Sequential replacements in a 67-residue minibinder against a mandelate racemase/muconate lactonizing enzyme C-terminal domain-containing protein

The target is a mandelate racemase/muconate lactonizing enzyme C-terminal domain-containing protein, and the sequence used may be one domain of it.

Target sequence: MRVTEVQVWPVKGRHWPRFPMLFVEVHTDAGIVGLGESLCYQATGLLESINHAGEYLSEKDPFQIELHWEAMYRRGLHPAALSGIETALWDIVGQAAGQPIYNLLGGKCRDAIPVYVDGFFRGAQYIEDEYAEMAREAVAQGFRALKMDVDEPIPAAKRFNRSLAPADLRQMVQMVASVREAVGEDIDLAVDCHGAFDVAASVRLGEALAPFHLLWIEDPVPSGNVRALAKVTQETVTPICTGELLNTRYEFRELFEQQAADIIMPDLARTGGILEMKKIAAAADTYYIPVAPHNMVGPVATLASAHLCACIPNNLVLEYQLGDVPWVQDLLTAPVAVRDGAVDLPETAGLGAALNHQVAERYRAE

Starting binder sequence: MKLLGVTKEELLELFKAIGGTEEELMELIKEADGDIEELRKKLRRYTYRNFPDSENFEEFIEFINKR

The predicted pose of the binder on its target:
């Protein structure tokens, strides 16, 4: 079996025209087509990297995933390009073997993949009653875990020094308290800071939010200083989560060695693909760190992440985005099913779906 | 016949400009069940959730907030 072509399918998604959903197909001379997705967010040079990868992969054996990943990585190709292509190669291998991808990577640790909802609050006024209402609506849909932004009330001008004024802290506490009261103690609740605070402010925020028993506080400080994050983590009883911007197992090593986070959230479509994610998860497990994969893109990335989450023992919860364009479910020959706050695992060979070319062409991003 | 101060046809053109479809708009109107404040909330939440990066996002959000 030989690779014959790599195709890109940019499709209008919820973030168009800022960036598309970018699907990757790897074609073979055996008529098997592998499907992957590459995160286009902050991805200058991504399409050029995929094109160079296609030139490299021409006439190669698609089963040699490790060899090809290493070769592309050493050529300096964009990590998101590696992710989309590597996922497509696993889809080829799974189809050829007649097995879902997770069975080729050690088999299921769980039958369905728990998710948390990012952005349940979007479009609400920053008012306790509106946030509480929208949180209850998400729980009524069957979700058992939610994430909210806590940095919303901090104007950009105040963020220059990364301080946290007492009035702003009180408002953040009131908003988190309102959501916690609305959903009760059995719903997991996380908060995202987007790197807005300095170390001292982050510790004070952690102290103030401790009574609400959060699943985590995400990115309290900017991502550029692992030791600063480690100090926040050591001084905060609430778990600290980071990692959505890190690529490959190599960028996670220092986080583990410094014990700088309690939870990591690598993004499969950014960081290097399914097997790279499993290697990152295995390294994290030696430090007793669970994985909560970041996920902000299309249905292929969600499905690939579900295969990964199925076969890592230290999976915590997968990010899920409420809402998308009306055609998102039509892009796959088998839609991604979310039931009772979890993604269903496909039992079919490979990834478990193919790209619907008619829909992808109709909504093609140019 | 008027919704948020315009005809249904005018609202549909604005909604399509952000990326929405007629079927989606009709569903939101039905769910609001004649309550204009509920329609405004539903349109705002739908737009933020599904089309946050549309080139017409700010214009549409300003339109519904003023009505």
């Amino acid at each position: 079996m030989r690779v014959t072509e790599v195709q890109v399918w940019p499709v209008k998604g919820r973030h168009w025209p800022r960036f598309p959903m970018l699907f990757v197909e790897v074609h073979t001379d055996a008529g098997i087509v592998g499907l992957g997705e590459s995160l286009c967010y902050q991805a200058t040079g991504l399409l050029e990297s995929i094109n160079h990868a296609g030139e490299y992969l021409s006439e190669k054996d698609p089963f040699q995933i490790e060899l090809h990943w290493e070769a592309m990585y050493r050529r300096g190709l964009h990590p998101a390009a590696l992710s989309g292509i590597e996922t497509a190669l696993w889809d080829i291998v799974g189809q050829a073997a007649g097995q879902p991808i997770y069975n080729l990577l050690g088999g299921k640790c769980r039958d369905a993949i728990p998710v948390y909802v990012d952005g349940f609050f979007r479009g609400a006024q920053y008012i306790e009653d509106e946030y509480a209402e929208m949180a209850r609506e998400a729980v009524a849909q069957g979700f058992r875990a939610l994430k909210m932004d806590v940095d919303e009330p901090i104007p950009a001008a105040k963020r220059f020094n990364r301080s946290l004024a007492p009035a702003d802290l009180r408002q953040m506490v009131q908003m988190v308290a309102s959501v916690r009261e609305a959903v009760g103690e059995d719903i997991d609740l996380a908060v995202d800071c987007h790197g807005a605070f300095d170390v001292a402010a982050s510790v004070r925020l952690g102290e103030a939010l401790a009574p609400f028993h959060l699943l985590w506080i995400e990115d309290p400080v900017p991502s550029g200083n692992v030791r600063a994050l480690a100090k926040v983590t050591q001084e905060t009883v609430t778990p600290i989560c980071t990692g959505e911007l890190l690529n490959t197992r190599y960028e996670f090593r220092e986080l583990f060695e410094q014990q700088a986070a309690d939870i990591i959230m690598p993004d499969l479509a950014r960081t290097g693909g399914i097997l790279e994610m499993k290697k990152i998860a295995a390294a994290a497990d030696t430090y007793y760190i669970p994985v909560a994969p970041h996920n902000m893109v299309g249905p292929v990335a969600t499905l690939a992440s579900a295969h990964l989450c199925a076969c890592i023992p230290n999976n915590l919860v997968l990010e899920y985005q409420l809402g998308d364009v009306p055609w998102v479910q039509d892009l796959l020959t088998a839609p991604v099913a979310v039931r009772d706050g979890a993604v269903d695992l496909p039992e079919t060979a490979g990834l478990g779906a193919a790209l619907n070319h008619q829909v992808a062409e109709r909504y093609r991003a140019e | 016949m008027k919704l948020l101060g315009v005809t249904k046809e005018e609202l549909l053109e604005l909604f399509k400009a952000i990326g929405g479809t007629e079927e989606e708009l009709m569903e939101l109107i039905k769910e609001a069940d004649g309550d204009i404040e509920e329609l405004r909330k539903k349109l705002r939440r739908y737009t933020y959730r599904n089309f946050p990066d549309s080139e017409n996002f700010e214009e549409f959000i300003e339109f519904i907030n003023k009505r």

The structures and outcomes described here are all computed, not measured: each effect on binding is a judgement drawn from how a structure prediction model rates the interface.

The first design carries Glu24Gln/Arg45Trp, and it is a better predicted binder than the starting design. Residue 24 is in the binder's second helix, where the original Glu and the new Gln both rest against the target's Pro326. Residue 45 is in the third helix. Arg45 lies against the target's Gly123 and Met134 and forms salt bridges with the target's Glu130 and Glu133. Trp45 gives up those salt bridges but covers all four residues and hydrogen-bonds to Glu130. Nearby, the binder's Lys41 now touches Glu130, and its Lys42 forms a salt bridge with the target's Glu137. A likely reason is that the large aromatic ring covers more of this surface while the neighboring lysines answer its negative charge, although the two replacements are not separated here. Both are carried forward.

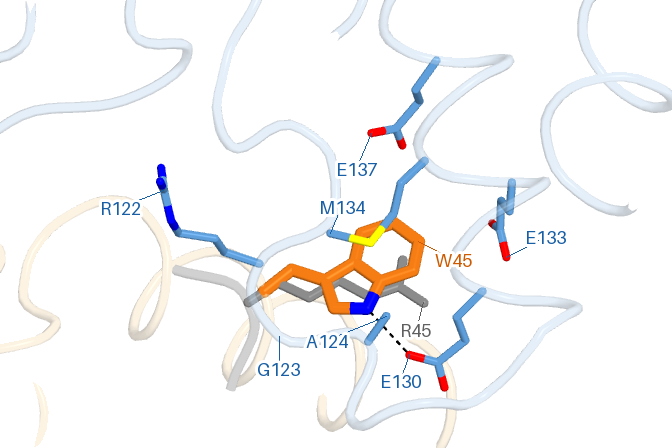
Arg45Trp in close-up, with the old side chain in gray, the new one in orange and target residues including Gly123, Glu130, Glu133 and Met134 in blue. The close-ups each come from a single predicted structure, whose polar contacts are dashed; the text follows the consensus of the predictions, so the two can differ.

The next design adds Tyr48Asn/Asn65Ser to the best design so far. It is a far poorer predicted binder, and neither replacement is kept. Tyr48, in the third helix, lies against the target's Arg122 and Gly123, while Asn65, in the fourth helix, makes only marginal contact with the target's Gln125. With both changed, the model no longer settles on a trustworthy placement of the binder, so there are no new contacts to compare. Asn is smaller than Tyr and has no aromatic ring, so lost coverage of Arg122 and Gly123 may contribute, but the pair cannot be untangled.

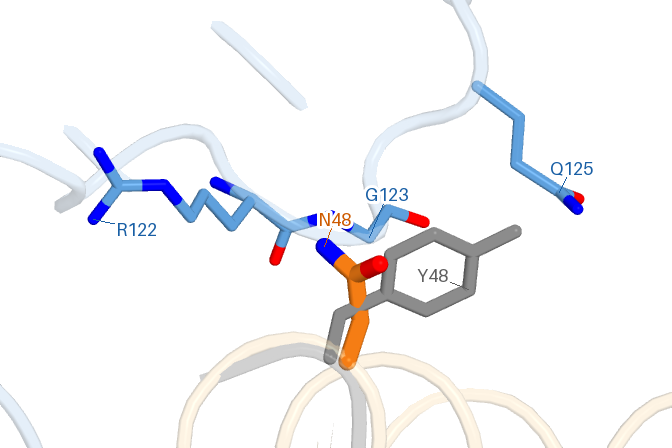
Tyr48Asn in close-up, with the variant laid onto the earlier design's pose, near the target's Arg122, Gly123 and Gln125.

Phe51Leu/Asp53Lys/Asn65Glu comes next, and this design is a better predicted binder than the best so far. Positions 51 and 53 are in the loop after the third helix. Phe51 touches the target's Val325 and Pro326; Leu51 keeps only Pro326. Asp53 has a hydrogen bond to the target's His15 and a salt bridge with its Arg18. Lys53 loses both, and its backbone instead bonds to the backbone of the target's Trp16. Glu65, like Asn65, is at the margin of Gln125. Around them, the binder's Asn50 gains contact with Gly323 and a backbone-to-backbone hydrogen bond with Val325, and its Pro52 moves from Arg14 to Trp16, while its Glu55 lets go of Pro17. These exchanges do not clearly explain the gain, and no single replacement can be credited. All three are carried forward.

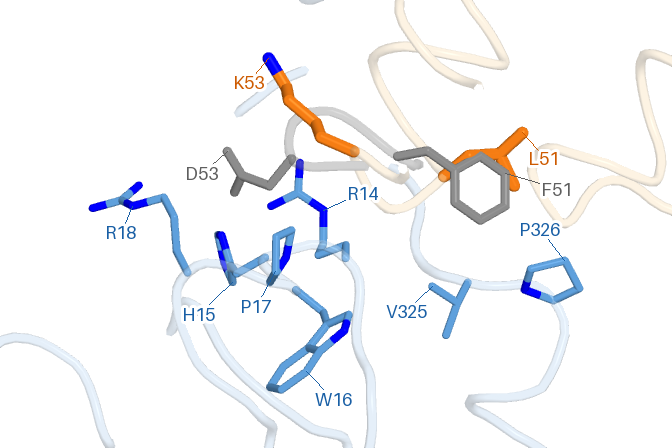
Phe51Leu and Asp53Lys in close-up, with target residues including His15, Trp16, Arg18, Val325 and Pro326.

Thr21Val/Tyr48Gly/Arg49Glu follows. The result is a far poorer predicted binder, and the best design so far stands. Before the change, Thr21, in a loop, touches the target's Pro326; Tyr48 covers Arg122 and Gly123; and Arg49, beside it in the third helix, lies against the target's Phe120 and Arg122. Afterward no reliable placement is found. Gly48 has no side chain with which to cover the target, which is one plausible contribution, but three simultaneous changes leave the cause open.

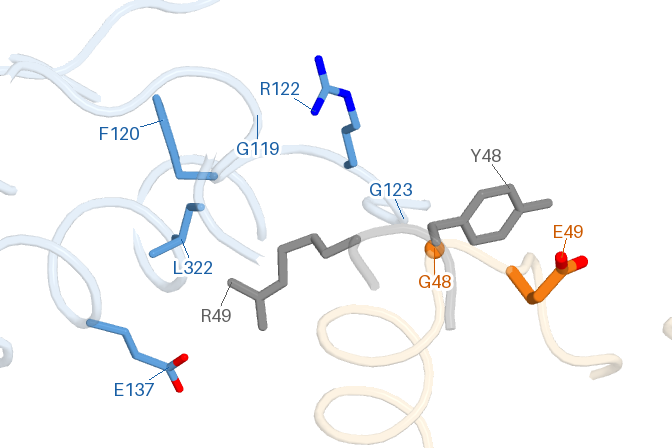
Tyr48Gly and Arg49Glu in close-up, with the variant laid onto the earlier design's pose, near target residues including Phe120, Arg122 and Gly123.

In the next design the replacements are Lys41Leu/Tyr48Trp, both in the third helix. Prediction makes it a far poorer binder, so neither is retained. Lys41 contacts the target's Glu130 and forms a salt bridge with its Glu133, and Tyr48 sits against Arg122 and Gly123. The model gives no dependable pose for the new pair. Leu41 cannot pair with Glu133 because it carries no charge, a probable cost on this acidic patch. Trp48 is aromatic like Tyr but larger, and whether it does harm by itself is not shown.

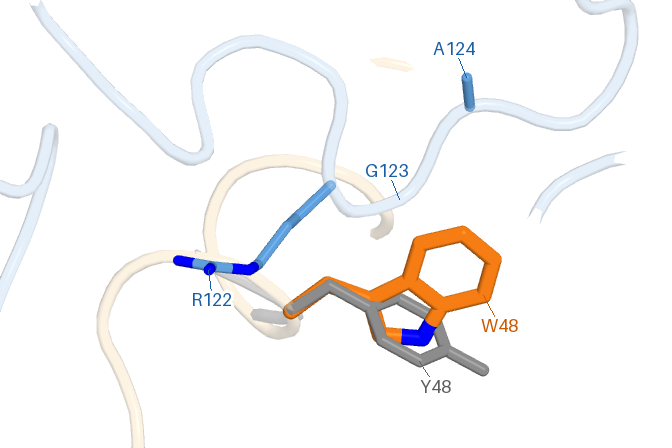
Tyr48Trp in close-up, with the variant laid onto the earlier design's pose, near the target's Arg122, Gly123 and Ala124.

Gly19Asp is tried alone, and it yields a better predicted binder. Position 19 is in the loop between the first two helices. Gly19 only grazes the target's Pro326 and Trp327, whereas Asp19 makes steady contact with Trp327. The simplest inference is that a side chain where there was none gives the loop something to place against the tryptophan. Because nothing else is changed, the predicted gain belongs to this replacement, which is carried forward.

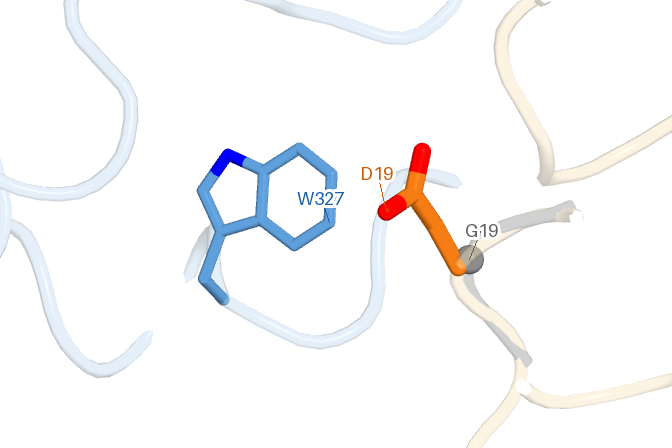
Gly19Asp in close-up, beside the target's Trp327.

Lys16Glu/Trp45Arg then changes one residue in the first helix and returns position 45 to its original Arg. This design is a far poorer predicted binder than the best so far, which remains in place. Residue 16 has no steady contact with the target as either Lys or Glu. Arg45 regains salt bridges with Glu130 and Glu133 and still touches Gly123 and Met134, but other contacts go: the binder's Lys41 leaves Glu130, Lys42 loses its salt bridge with Glu137, and Arg44 leaves Gln125. The binder's Arg49 does gain a hydrogen bond to the backbone of Phe120. It appears that another positive charge here does not make up for the lost aromatic surface, though Lys16Glu may also play a part.

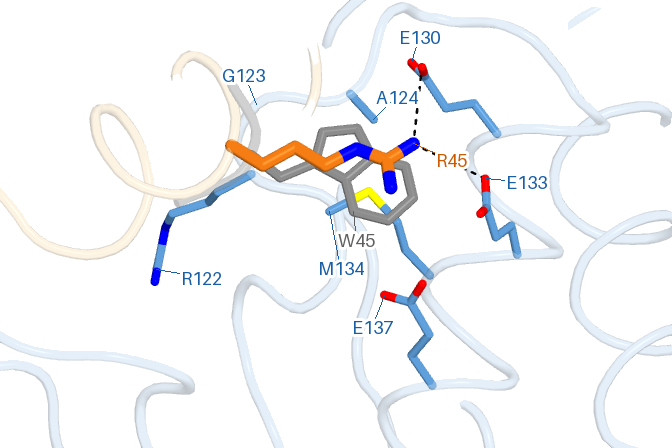
Trp45Arg in close-up, with target residues including Gly123, Glu130, Glu133, Met134 and Glu137.

With Leu51Val as the only replacement, the design is a poorer predicted binder, by a plain rather than a large margin, and Leu51 stays. Leu51 touches Pro326, but Val51 has no steady contact with the target. The binder's Thr21 also leaves Pro326, and Asn50 loses both its contact with Gly323 and its backbone bond with Val325, while Arg49 gains a hydrogen bond to the backbone of Phe120. Val is hydrophobic but smaller than Leu, so it probably leaves the proline less well covered.

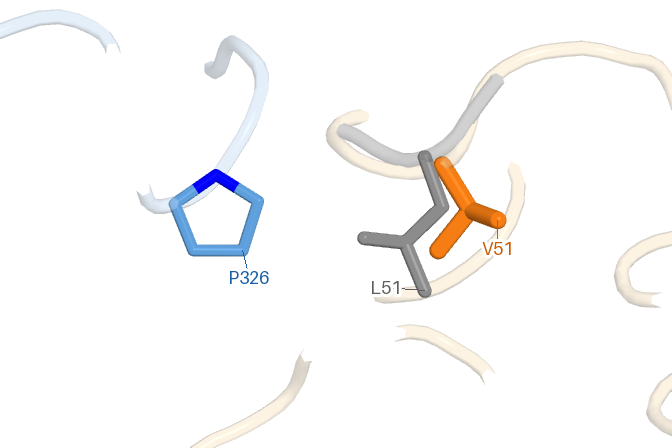
Leu51Val in close-up, beside the target's Pro326.

Lys41Glu/Lys53Tyr is another pair, one residue in the third helix and one in the following loop. The model scores it as a far poorer predicted binder, and both lysines are kept. Lys41 contacts Glu130 and pairs with Glu133; Lys53 is held to Trp16 through a bond between the two backbones. No placement of the new design is trustworthy. Glu41 would bring negative charge to target residues that are already negative, so repulsion is a reasonable suspicion. The share due to Tyr53 is unknown.

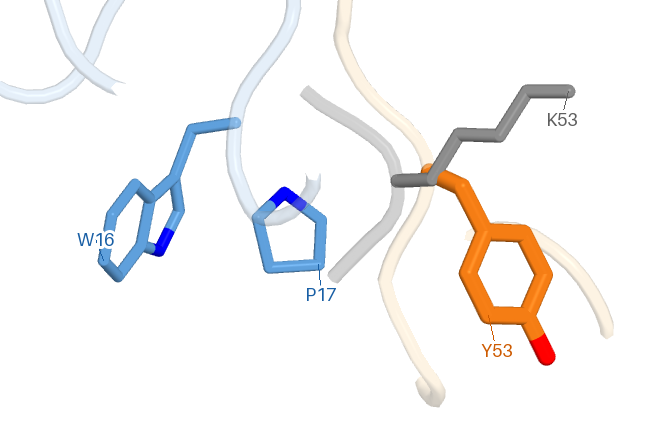
Lys53Tyr in close-up, with the variant laid onto the earlier design's pose, near the target's Trp16 and Pro17.

Next come Arg49Lys/Asn50Tyr/Glu65Gln, which together give a far poorer predicted binder; none is adopted. Arg49 lies against Phe120 and Arg122, whereas Lys49 has only marginal contacts. Asn50, at the end of the third helix, touches Gly323 and Asp324, hydrogen-bonds to the backbone of Asp324 and shares a backbone-to-backbone bond with Val325. Tyr50 keeps only the contact with Gly323. Glu65 has a hydrogen bond to Gln125 that Gln65 does not keep, and the binder's Thr21 leaves Pro326. The loss of Asn50's hydrogen bonds is a likely contributor, but the three effects cannot be ranked.

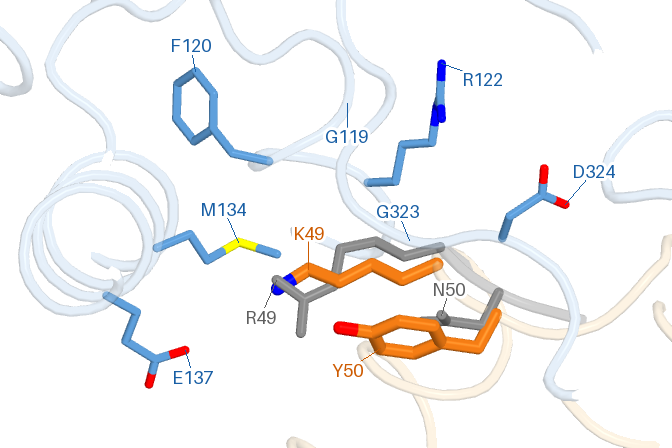
Arg49Lys and Asn50Tyr in close-up, with target residues including Phe120, Arg122, Gly323 and Asp324.

The design with Lys42Arg/Arg49Lys/Leu51Met is also a far poorer predicted binder, and the best design so far is unchanged. Lys42 forms a salt bridge with Glu137, Arg49 lies against Phe120 and Arg122, and Leu51 covers Pro326. All three replacements are conservative: the first two keep a positive charge and the third stays hydrophobic. Even so, no dependable pose emerges. The contacts do not say why, or which replacement matters most.

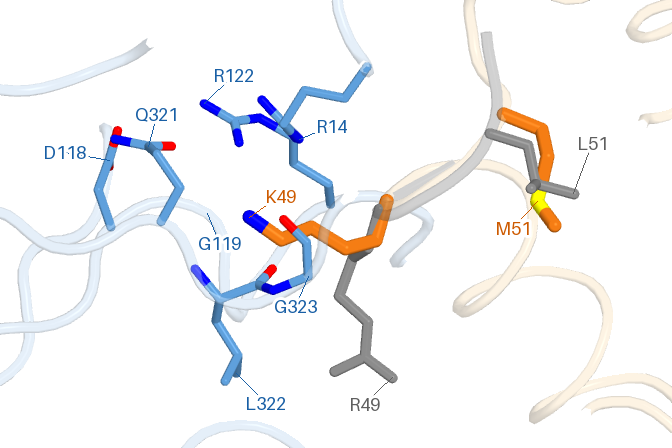
Arg49Lys and Leu51Met in close-up, with the variant laid onto the earlier design's pose, near target residues including Arg14, Gly119, Arg122 and Gly323.

Asp19Gly/Trp45Arg restores the original residue at two positions at once. It proves a far poorer predicted binder, so Asp19 and Trp45 both remain. Gly19 loses the steady contact with Trp327 and only grazes Pro326. Arg45 again forms salt bridges with Glu130 and Glu133 while touching Gly123 and Met134. Meanwhile the binder's Lys42 loses its salt bridge with Glu137, and Arg44 loses its salt bridge with Glu130 and its contact with Gln125, although Arg49 gains a hydrogen bond to the backbone of Phe120. One reading is that Arg45 takes up acidic residues that neighboring binder side chains already serve, so charge is redistributed more than added.

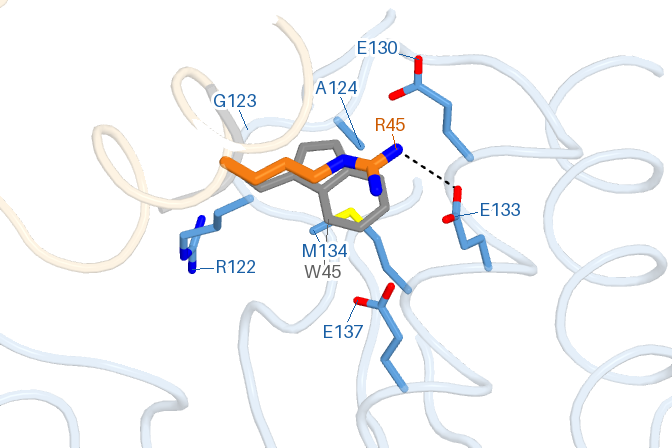
Trp45Arg in close-up, with target residues including Gly123, Glu130, Glu133, Met134 and Glu137.

Leu51Lys stands alone in the next design, a far poorer predicted binder that is not carried forward. Leu51 touches Pro326. Lys51 has no steady contact with the target, and the whole binder is placed differently. A charged side chain is a poor match for a nonpolar proline, which probably accounts for at least part of the loss.

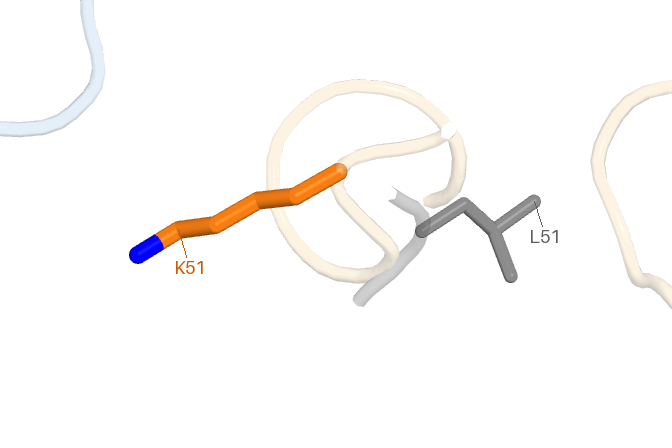
Leu51Lys in close-up, with the old binder laid onto the new pose and no target residue close enough to be drawn.

Lys41Asp/Arg44Gln/Pro52Ala alters two charged residues of the third helix and one loop residue. Again the outcome is a far poorer predicted binder, and all three original residues stay. Lys41 contacts Glu130 and pairs with Glu133. Arg44 hydrogen-bonds to the backbone of Gly123, touches Gly123 and Gln125, and forms a salt bridge with Glu130. Pro52 lies against Trp16, Val325 and Trp327. The new design has no reliable placement. Asp41 reverses a charge and Gln44 removes one, both unfavorable beside the target's glutamates, but the effect of Ala52 cannot be told apart from theirs.

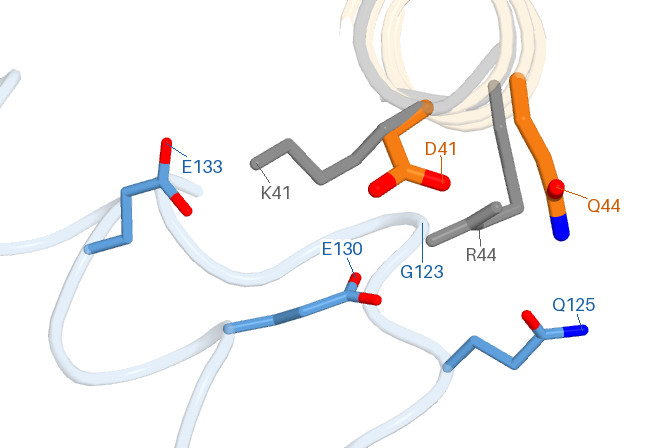
Lys41Asp and Arg44Gln in close-up, with the variant laid onto the earlier design's pose, near the target's Gly123, Gln125, Glu130 and Glu133.

Leu51Ser is a single replacement in the loop, and the design that carries it is a far poorer predicted binder; Leu51 is kept. The contact with Pro326 cannot be followed into the new design, because the model finds no placement it can trust. Ser is small and polar, so it likely offers the proline too little hydrophobic surface.

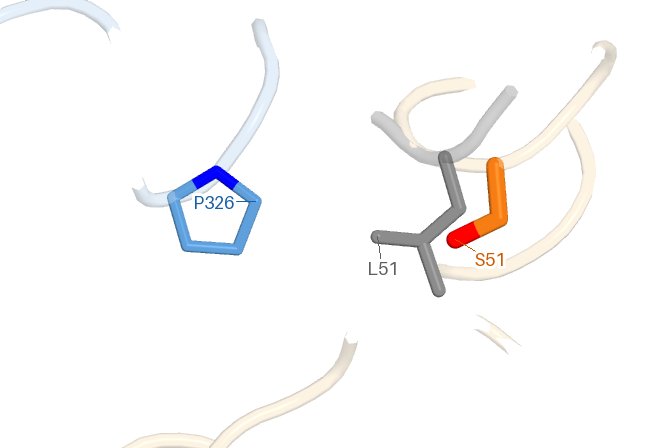
Leu51Ser in close-up, with the variant laid onto the earlier design's pose, beside the target's Pro326.

The overall best is therefore the design completed by Gly19Asp, which also carries Glu24Gln, Arg45Trp, Phe51Leu, Asp53Lys and Asn65Glu. It is a far better predicted binder than the starting design, and its modelled interface is confident.

Final binder sequence: MKLLGVTKEELLELFKAIDGTEEQLMELIKEADGDIEELRKKLRWYTYRNLPKSENFEEFIEFIEKR

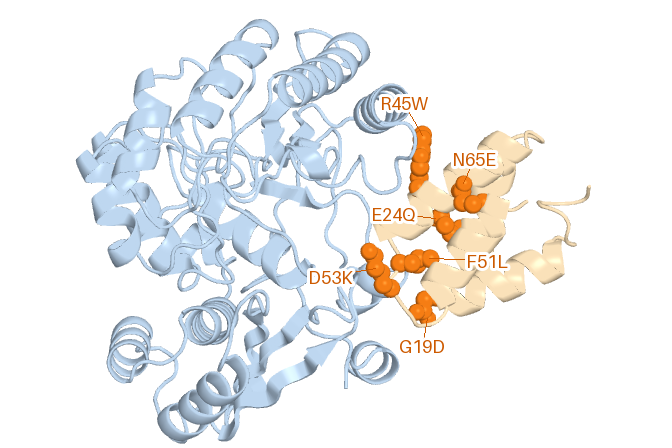
The whole final complex, with the target in pale blue, the binder in pale orange and the side chains that differ from the start as orange spheres.

Taken together, the predictions favor a binder whose third helix meets the target's acidic patch, Glu130, Glu133 and Glu137, with positive side chains at 41, 42 and 44 and a broad aromatic one at 45. Leu, Glu and Asp at 41 all appear in far poorer predicted designs, always with other changes. Trp45 is favored over Arg in three comparisons, though each includes a second replacement. Tyr48 and Arg49 cover Phe120, Arg122 and Gly123, and no substitute tried at either is favored, not even Trp48 or Lys49, but none is tested alone. Asn50 suits the Gly323 to Val325 stretch through its hydrogen bonds, and the one test of Tyr there is also a combined one. The clearest lesson is at 51, where Pro326 favors Leu: Val is poorer, and Lys and Ser are far poorer, each on its own. At 19, Asp against Trp327 is favored over Gly, as a single replacement shows. Lys53, Pro52 and Glu65 are best kept for now, since their separate contributions are unresolved. What to avoid is negative charge facing the glutamates, polar or undersized side chains at Pro326, and the assumption that a conservative swap is safe. The binder's own Glu38, close to the target's Glu133, is a like-charge contact that no design here tests.